The target is a helicase from Streptomyces.

Target sequence: MEAIDPGWCPLGWDVAWQRCFTLARIHVRAGGALPEAAGDLVVQGEDLGAWVVAQRQGWDKLSPAQQWLLGSTLGLEPAGPEARPGKLTADQKWALNLRAARQFHDREGHLRPGRKHIERLDIDGQPVDIKLGLFLDNTRRRADRLTPERRAALDQLGMRW

Starting minibinder sequence: QSRRERREEALRERMEMVLDIFELLPPFVRENFPPGEVERQLRELERQRRIFIERMERLFEAIRRAQ

In silico complex, binder last:
Amino acid sequence: MEAIDPGWCPLGWDVAWQRCFTLARIHVRAGGALPEAAGDLVVQGEDLGAWVVAQRQGWDKLSPAQQWLLGSTLGLEPAGPEARPGKLTADQKWALNLRAARQFHDREGHLRPGRKHIERLDIDGQPVDIKLGLFLDNTRRRADRLTPERRAALDQLGMRW
Amino acid sequence: QSRRERREEALRERMEMVLDIFELLPPFVRENFPPGEVERQLRELERQRRIFIERMERLFEAIRRAQ
């Protein structure tokens, strides 16, 4: 019987993952605090804040060895359910995207972010990055599939169709 | 740096990261996945990846020339 989950073997891990983990560990070993958000720590061209957030949000996709390393060496824990988009219903995903759109509108006075714009939400003290530009572009392409309530919500925020 | 030298340096860096990771994992990991065998497999995977990439580059070049 293969008693050991092959997920404990680092063979086949993404090279970028190994690099970001190594950089984060060096930073923590030198006494630095682990970054909490995108942009908080950029080392050698790697946004370690964005990386840390992604690991927390995608915790269930990590191998057992990766989870062990993040937990035991960096003290990382999985993000809460609301910050892990793969765990959300379609209605919850819509609500999250709409919340990002409202936050953008309240700040900028319009709802015309660039196509690649990412809007950051604070959910229970955890940053959640929402691809707002992509959400709006996709919604425009599928506008005929929107319920009247969802159409009205975006119209209230100044959506351009 | 030549293309070959860059590839060899990248593989070396990956091997060093893998070995460092084995030191951080529980001891049962290296007892079940010997680092020497893992190193050998990583070198073979990189060789296969390089061959595949080179074949794809030749294919795309041939397609461009046919246009």
């Amino acid at each position: 019987m293969e008693a050991i989950d092959p997920g404990w073997c680092p063979l086949g891990w993404d090279v970028a993952w190994q690099r970001c983990f190594t950089l984060a560990r060096i930073h923590v070993r030198a006494g630095g605090a682990l970054p909490e958000a995108a942009g908080d720590l950029v080392v050698q061209g790697e946004d370690l804040g964005a990386w840390v957030v992604a690991q927390r949000q995608g915790w269930d996709k990590l191998s057992p060895a990766q989870q062990w390393l993040l937990g035991s060496t960096l003290g990382l824990e999985p993000a809460g359910p609301e910050a892990r988009p793969g765990k959300l219903t379609a209605d919850q995903k819509w609500a999250l995207n709409l919340r990002a759109a409202r936050q953008f509108h309240d700040r900028e006075g319009h709802l015309r972010p660039g196509r690649k714009h990412i809007e950051r939400l604070d959910i229970d003290g955890q940053p959640v990055d929402i691809k707002l530009g992509l959400f709006l572009d996709n919604t425009r392409r599928r506008a005929d599939r929107l319920t009247p309530e969802r159409r009205a919500a975006l119209d209230q925020l100044g959506m351009r169709w | 740096q030549s293309r070959r030298e860059r590839r060899e340096e990248a593989l070396r860096e990956r091997m060093e990261m893998v070995l460092d990771i084995f030191e951080l994992l529980p001891p049962f990991v290296r007892e079940n996945f010997p680092p020497g065998e893992v190193e050998r497999q990583l070198r073979e995977l990189e060789r296969q990846r390089r061959i595949f990439i080179e074949r794809m580059e030749r294919l795309f070049e041939a397609i461009r020339r046919a246009q």

All structures and binding effects described here were predicted by computation, and none was measured.

## Trial 1: Binder position 33

With p.Phe33Ile, predicted binding was greatly reduced relative to the starting design, which remained the baseline. Phe33, in the binder's loop, had rested against the target's Ile4, Pro6, Trp8 and Cys9. Isoleucine is also hydrophobic, but perhaps could not cover this patch as a flat ring did. The variant could not be placed reliably on the target.

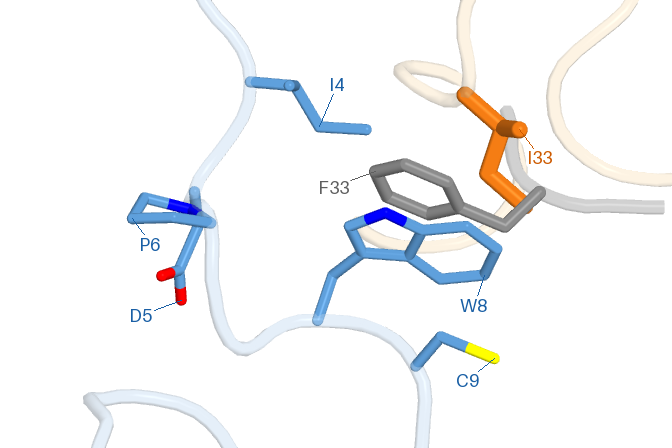
The p.Phe33Ile change near target Ile4, Pro6, Trp8 and Cys9, with the old side chain gray, the new one orange and target residues blue. Dashes in these pictures mark polar contacts in a single prediction; only those that persist from model to model count as bonds in the text.

## Trial 2: Binder positions 24 and 33

The pair p.Leu24Ile and p.Phe33Leu ranked lower than the baseline and was dropped. Leu24, in the binder's first helix, had touched target Phe21, Arg25 and Leu69, and its backbone had hydrogen-bonded to Trp68. Isoleucine branches nearer the backbone and may have fitted less well, while position 33 again lost its ring. No dependable binding arrangement emerged, and either change could have been responsible.

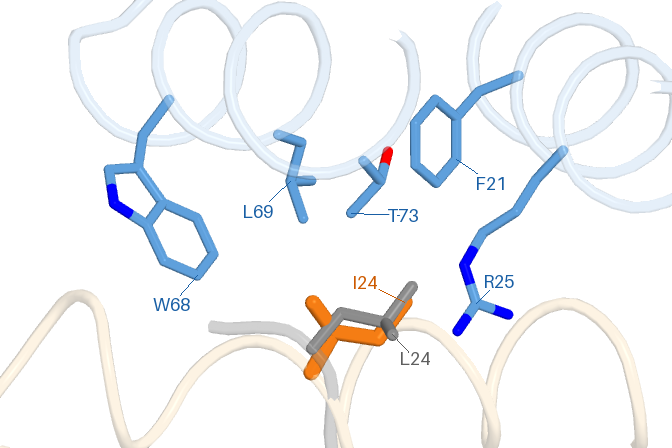
The p.Leu24Ile change near target Phe21, Arg25, Trp68 and Leu69.

## Trial 3: Binder position 28

The predicted effect of p.Phe28Tyr was large and positive, making this the new baseline. In the first helix, Phe28 had contacted target Ile4 and Trp8. Tyr28 kept Trp8 but now lay against Pro64, Ala65 and Trp68, bridging a target loop and a helical surface.

The whole binder shifted too. Its Met17 traded target Gln18 for Thr22, its Ile21 reached Phe21, and its Pro27 met Trp68, while its Leu25 left Ala65 and its Pro26 left Trp8. Tyrosine adds only a hydroxyl, and no hydrogen bond was identified for it, so the gain may reflect this new seating.

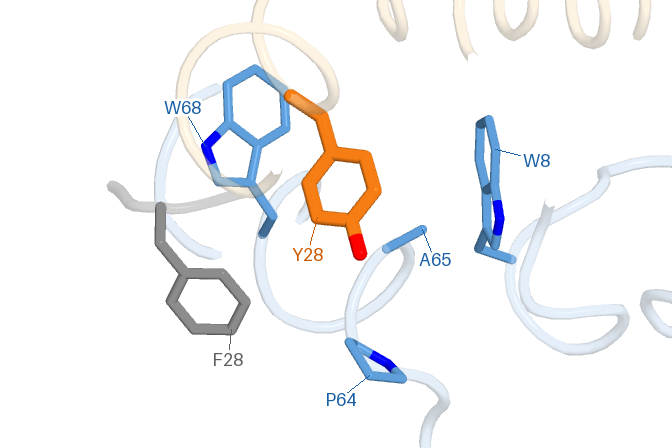
The p.Phe28Tyr change near target Trp8, Pro64, Ala65 and Trp68, with the old binder laid onto the new pose.

## Trial 4: Binder positions 29 and 44

Combining p.Val29Ile and p.Glu44Met improved predicted binding, and both were carried forward. Position 29, in the first helix, stayed against target Trp8 with a slightly larger side chain. In the second helix, Glu44 had touched target Ile4, whereas Met44 lay against Trp8. Binder Gln41 also gained a hydrogen bond to Trp8, and binder Met17 regained Gln18. More nonpolar surface around the tryptophan plausibly helped, though the two changes cannot be credited separately.

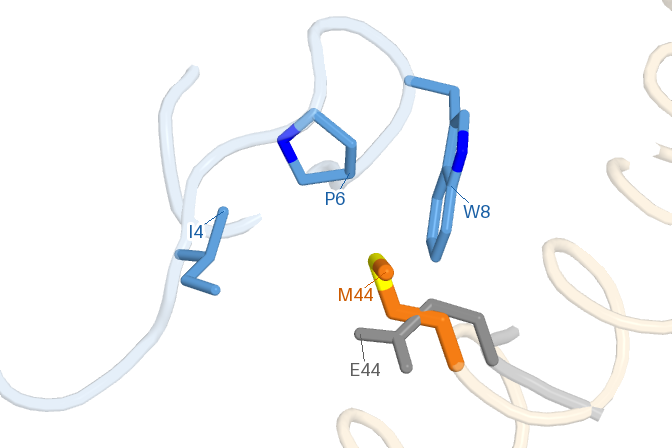
The p.Glu44Met change near target Ile4, Pro6 and Trp8.

## Trial 5: Binder positions 14, 45 and 48

A variant with p.Arg14Glu, p.Leu45Trp and p.Gln48Tyr was expected to be a stronger binder and became the baseline. In the second helix, Trp45 kept leucine's contact with target Trp8, and Tyr48 extended glutamine's contact with Cys9 to Pro6 and Trp8. In the first helix, Glu14 only grazed target Val15, where arginine had rested, and Ile21 lost target Trp13. The broad aromatic faces probably suited the target's nonpolar loop, although this trial isolated no single change.

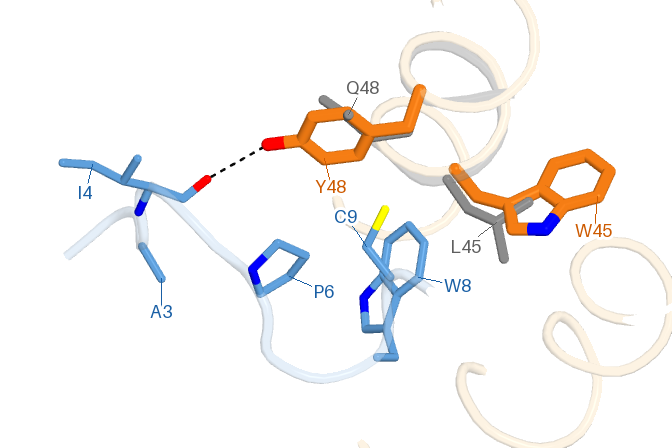
The p.Gln48Tyr and p.Leu45Trp changes near target Pro6, Trp8 and Cys9.

## Trial 6: Binder positions 11 and 52

Together, p.Leu11Ala and p.Phe52His ranked far lower, so the baseline stood. The binder's Leu11, in the first helix, had made no lasting target contact, while its Phe52, in the second, had covered the target's own Leu11. The variant's position on the target was uncertain. Polar histidine may be a poor partner for leucine, but alanine might also have weakened the binder's internal packing.

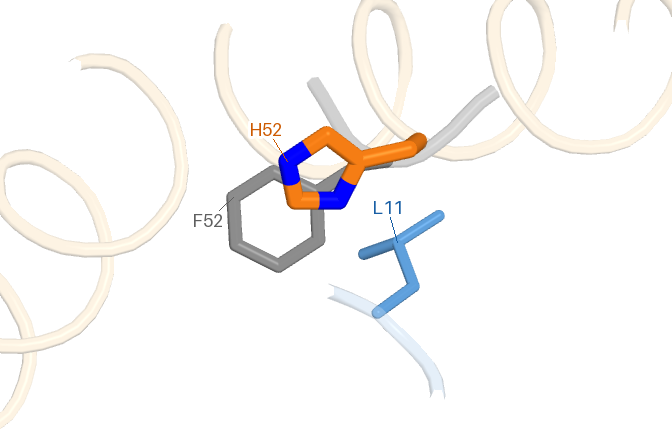
The p.Phe52His change near target Leu11.

## Trial 7: Binder positions 39 and 45

Predicted binding was sharply reduced by p.Glu39Ala with p.Trp45Ala, and neither was kept. Position 39, in the second helix, had no consistent target contact before or after. Ala45 still reached target Trp8, but with a methyl group in place of a double ring. Binder Met17, Leu25 and Ile29 lost target Gln18, Leu69 and Trp8, respectively, suggesting a wider loosening.

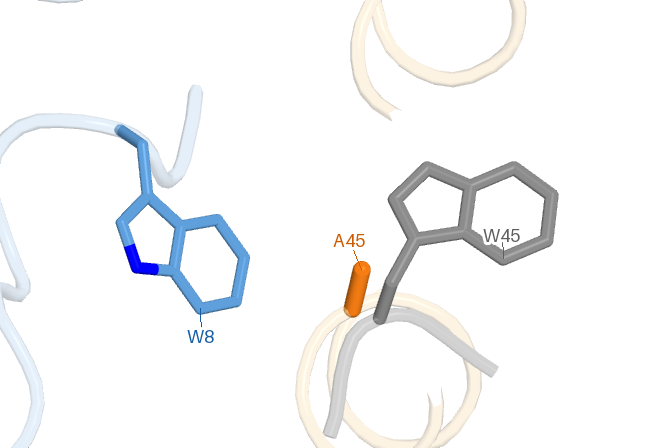
The p.Trp45Ala change near target Trp8.

## Trial 8: Binder position 39

Alone, p.Glu39Ala left predicted binding essentially unchanged, and the baseline stayed. Neither side chain engaged the target steadily. This pointed to the loss of binder Trp45 as the main cost in trial 7.

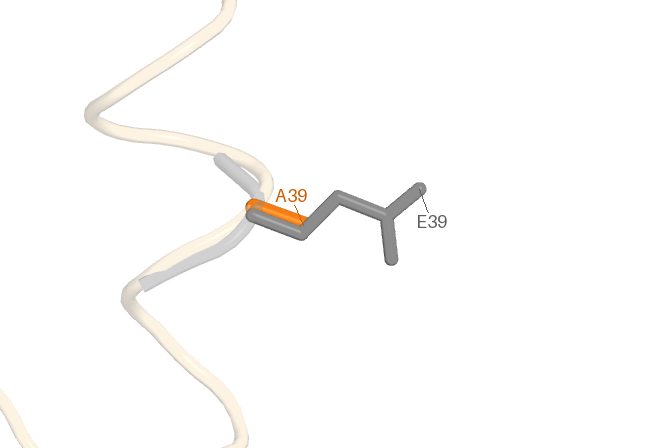
The p.Glu39Ala change, with no target residue close enough to draw.

## Trial 9: Binder positions 2, 33 and 50

The combination of p.Ser2Thr, p.Phe33Tyr and p.Arg50Gln ranked about level with the baseline and was not adopted. Positions 2, at the binder's start, and 50, in its second helix, had no regular target partners in either form. Tyr33 preserved phenylalanine's contact with target Trp8 and added a hydrogen bond to the backbone of Pro6, without evident benefit.

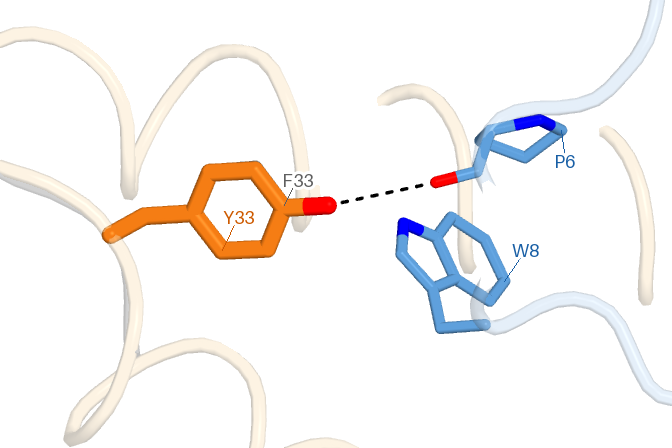
The p.Phe33Tyr change near target Pro6 and Trp8.

## Trial 10: Binder position 17

With p.Met17Lys, the design was expected to be a weaker binder and was set aside. Met17, in the first helix, had lain along target Gln18, Arg19 and Thr22. Lysine kept Arg19 and Thr22, lost Gln18, and brought a positive charge close to Arg19. Repulsion is a likely explanation: methionine can pack against an arginine without that penalty.

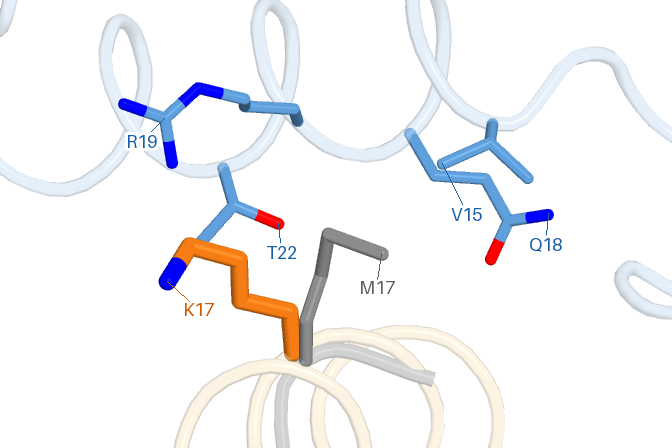
The p.Met17Lys change near target Gln18, Arg19 and Thr22.

## Trial 11: Binder position 33

By itself, p.Phe33Tyr had a roughly neutral predicted effect and did not displace the baseline. The ring again met target Trp8, and the hydrogen bond to the Pro6 backbone reappeared. Such a bond can merely replace bonds to water, which may explain why it added so little.

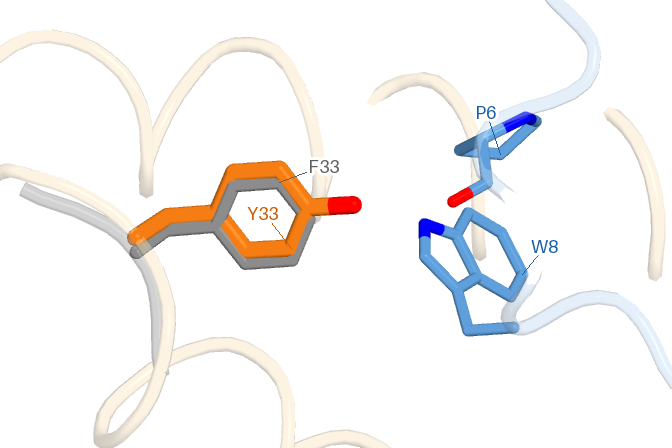
The p.Phe33Tyr change near target Pro6 and Trp8.

## Trial 12: Binder positions 25 and 27

Introducing p.Leu25Ala and p.Pro27Gly reduced predicted binding, leaving the baseline in place. Both sit in the first helix. Leu25 had spanned target Trp8, Pro10 and Leu69, but alanine reached only Trp8. Gly27 scarcely met target Trp68, which proline had leaned on. New contacts from binder Ile21, Phe22 and Glu31 to target Trp13, Cys9 and Trp68, respectively, apparently did not make up for the lost packing.

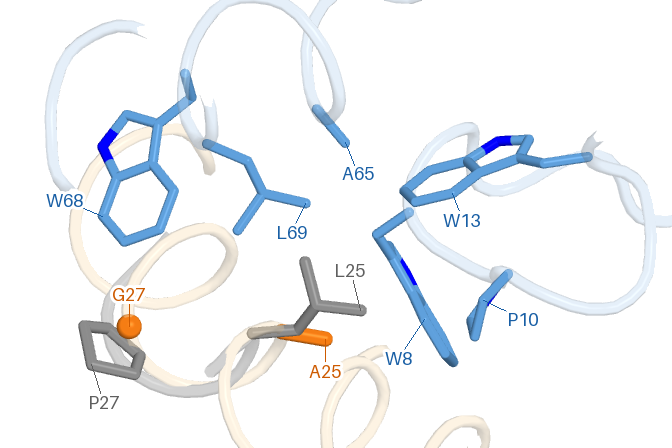
The p.Leu25Ala and p.Pro27Gly changes near target Trp8, Pro10, Trp68 and Leu69.

## Trial 13: Binder positions 25, 27 and 45

For p.Leu25Ala, p.Pro27Gly and p.Trp45Ala together, the predicted effect was strongly negative, and all were discarded. Positions 25 and 27 lost contacts as in trial 12. Ala45 now hardly reached target Trp8, and binder Met17 lost Gln18. Removing bulk from both helices probably left Trp8 poorly enclosed.

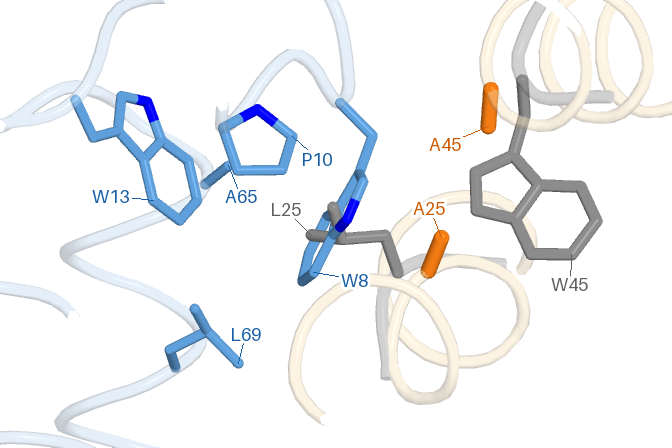
The p.Leu25Ala and p.Trp45Ala changes near target Trp8, Pro10 and Leu69.

## Trial 14: Binder position 45

On its own, p.Trp45Ala ranked lower, so the baseline kept its tryptophan. Alanine still touched target Trp8, while binder Leu25 lost Leu69 and binder Ile21 gained Trp13. The large ring therefore seemed to matter: keeping a contact need not mean burying as much surface. The drop was smaller than in trial 7, a difference not clearly explained by contacts at position 39.

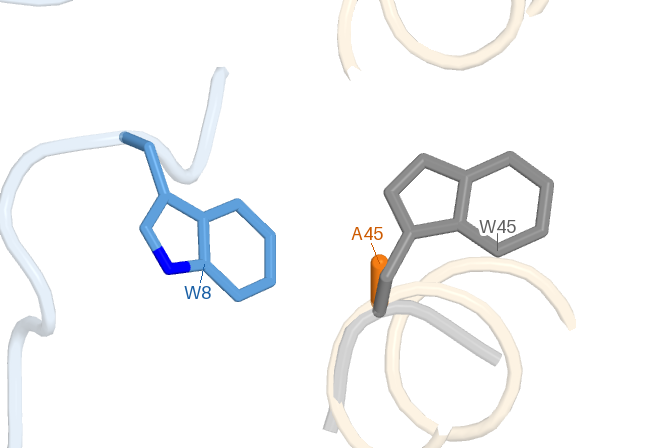
The p.Trp45Ala change near target Trp8.

## Trial 15: Binder positions 33, 45 and 50

The variant carrying p.Phe33Tyr, p.Trp45Ala and p.Arg50Gln was expected to be a weaker binder and was not kept. Tyr33 and Ala45 both touched target Trp8, but the Pro6 hydrogen bond was absent, and Gln50 made no stable target contact. Binder Leu25 again lost Leu69, while binder Ile21 and Glu31 gained Trp13 and Trp68, respectively. Given trials 9 and 14, losing Trp45 was the likeliest cause.

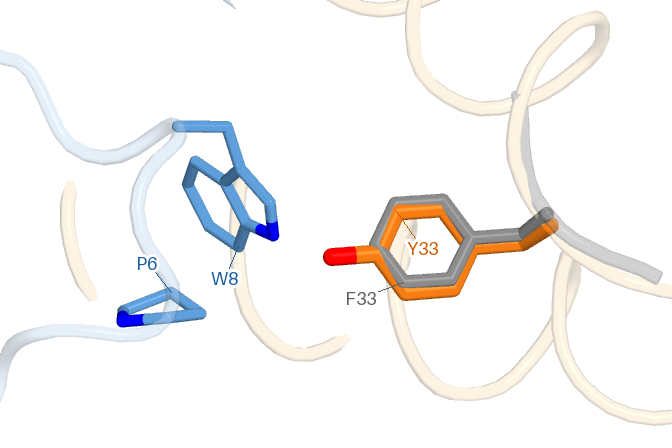
The p.Phe33Tyr change near target Pro6 and Trp8.

## Trial 16: Binder positions 25, 41 and 52

With p.Leu25Phe, p.Gln41Glu and p.Phe52Ile, the design ranked far lower, and the baseline held. Phe25 kept target Trp8 and Leu69, gained Trp13, Ala65 and Trp68, and lost Pro10. Glu41 preserved the hydrogen bond to Trp8. Ile52 no longer held target Leu11, which binder Phe22 also lost, although binder Val18 reached Pro10 and Leu11, and binder Glu14 settled against Val15. Crowding at 25, new charge at 41 or lost coverage at 52 could each have contributed.

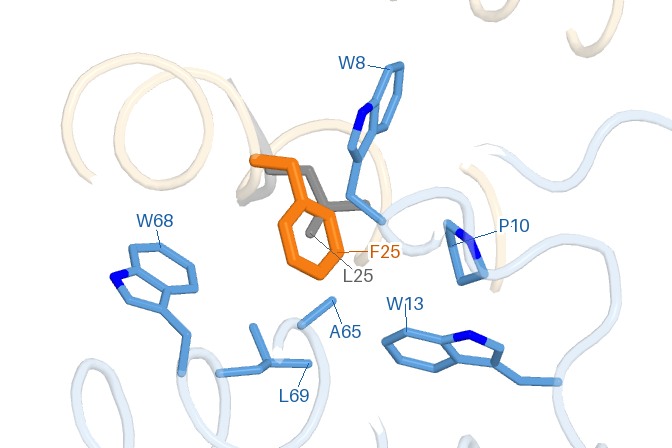
The p.Leu25Phe change near target Trp8, Pro10, Trp13, Ala65, Trp68 and Leu69.

## Trial 17: Binder positions 27 and 50

Predicted binding was about unchanged with p.Pro27Gly and p.Arg50Gln, so neither was adopted. Gly27 only brushed target Trp68, binder Glu31 came to rest against that residue, and position 50 still lacked a steady partner. Proline thus appeared dispensable, implicating the loss of binder Leu25 in trial 12.

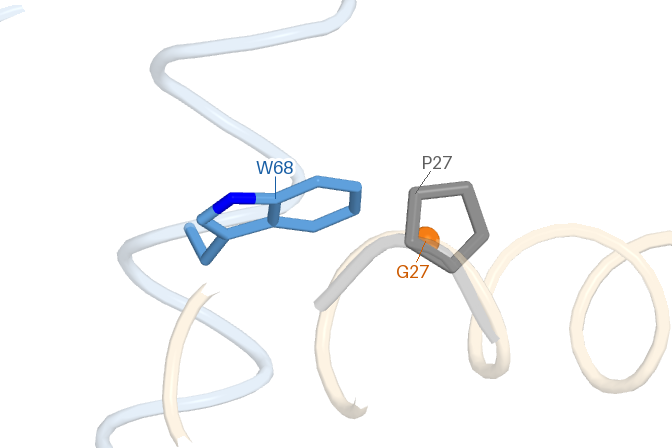
The p.Pro27Gly change near target Trp68.

## What the predictions favor

The best design came from trial 5 and carried p.Arg14Glu, p.Phe28Tyr, p.Val29Ile, p.Glu44Met, p.Leu45Trp and p.Gln48Tyr. It ranked far higher than the start, with a confidently predicted interface.

Final sequence: QSRRERREEALREEMEMVLDIFELLPPYIRENFPPGEVERQLRMWERYRRIFIERMERLFEAIRRAQ

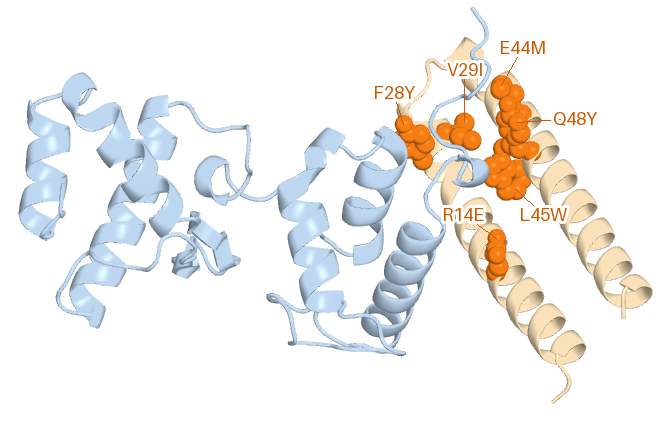
The final complex, with the target pale blue, the binder pale orange and side chains that differ from the start as orange spheres.

The predictions favored surrounding target Trp8 with nonpolar and aromatic side chains at binder positions 25, 28, 29, 33, 44, 45 and 48, alongside a hydrogen bond from Gln41. The clearest single gain was tyrosine at 28, bridging Trp8 and the surface around target Trp68. Position 45 favored tryptophan over alanine, and leucine appeared to suit 25. Position 33 accepted phenylalanine or tyrosine, whereas aliphatic replacements fared poorly in the starting design.

Further along, the predictions favored uncharged methionine at binder position 17, beside target Arg19. Binder Ile21, Phe22 and Leu24 supplied further hydrophobic packing, and Phe52 covered target Leu11, though none was changed alone. Binder positions 2, 27, 39 and 50 appeared tolerant of the substitutions tried. The predictions argued against a positive charge near Arg19 and against trimming the large side chains around Trp8 to alanine, and, less certainly, against giving up phenylalanine at 52.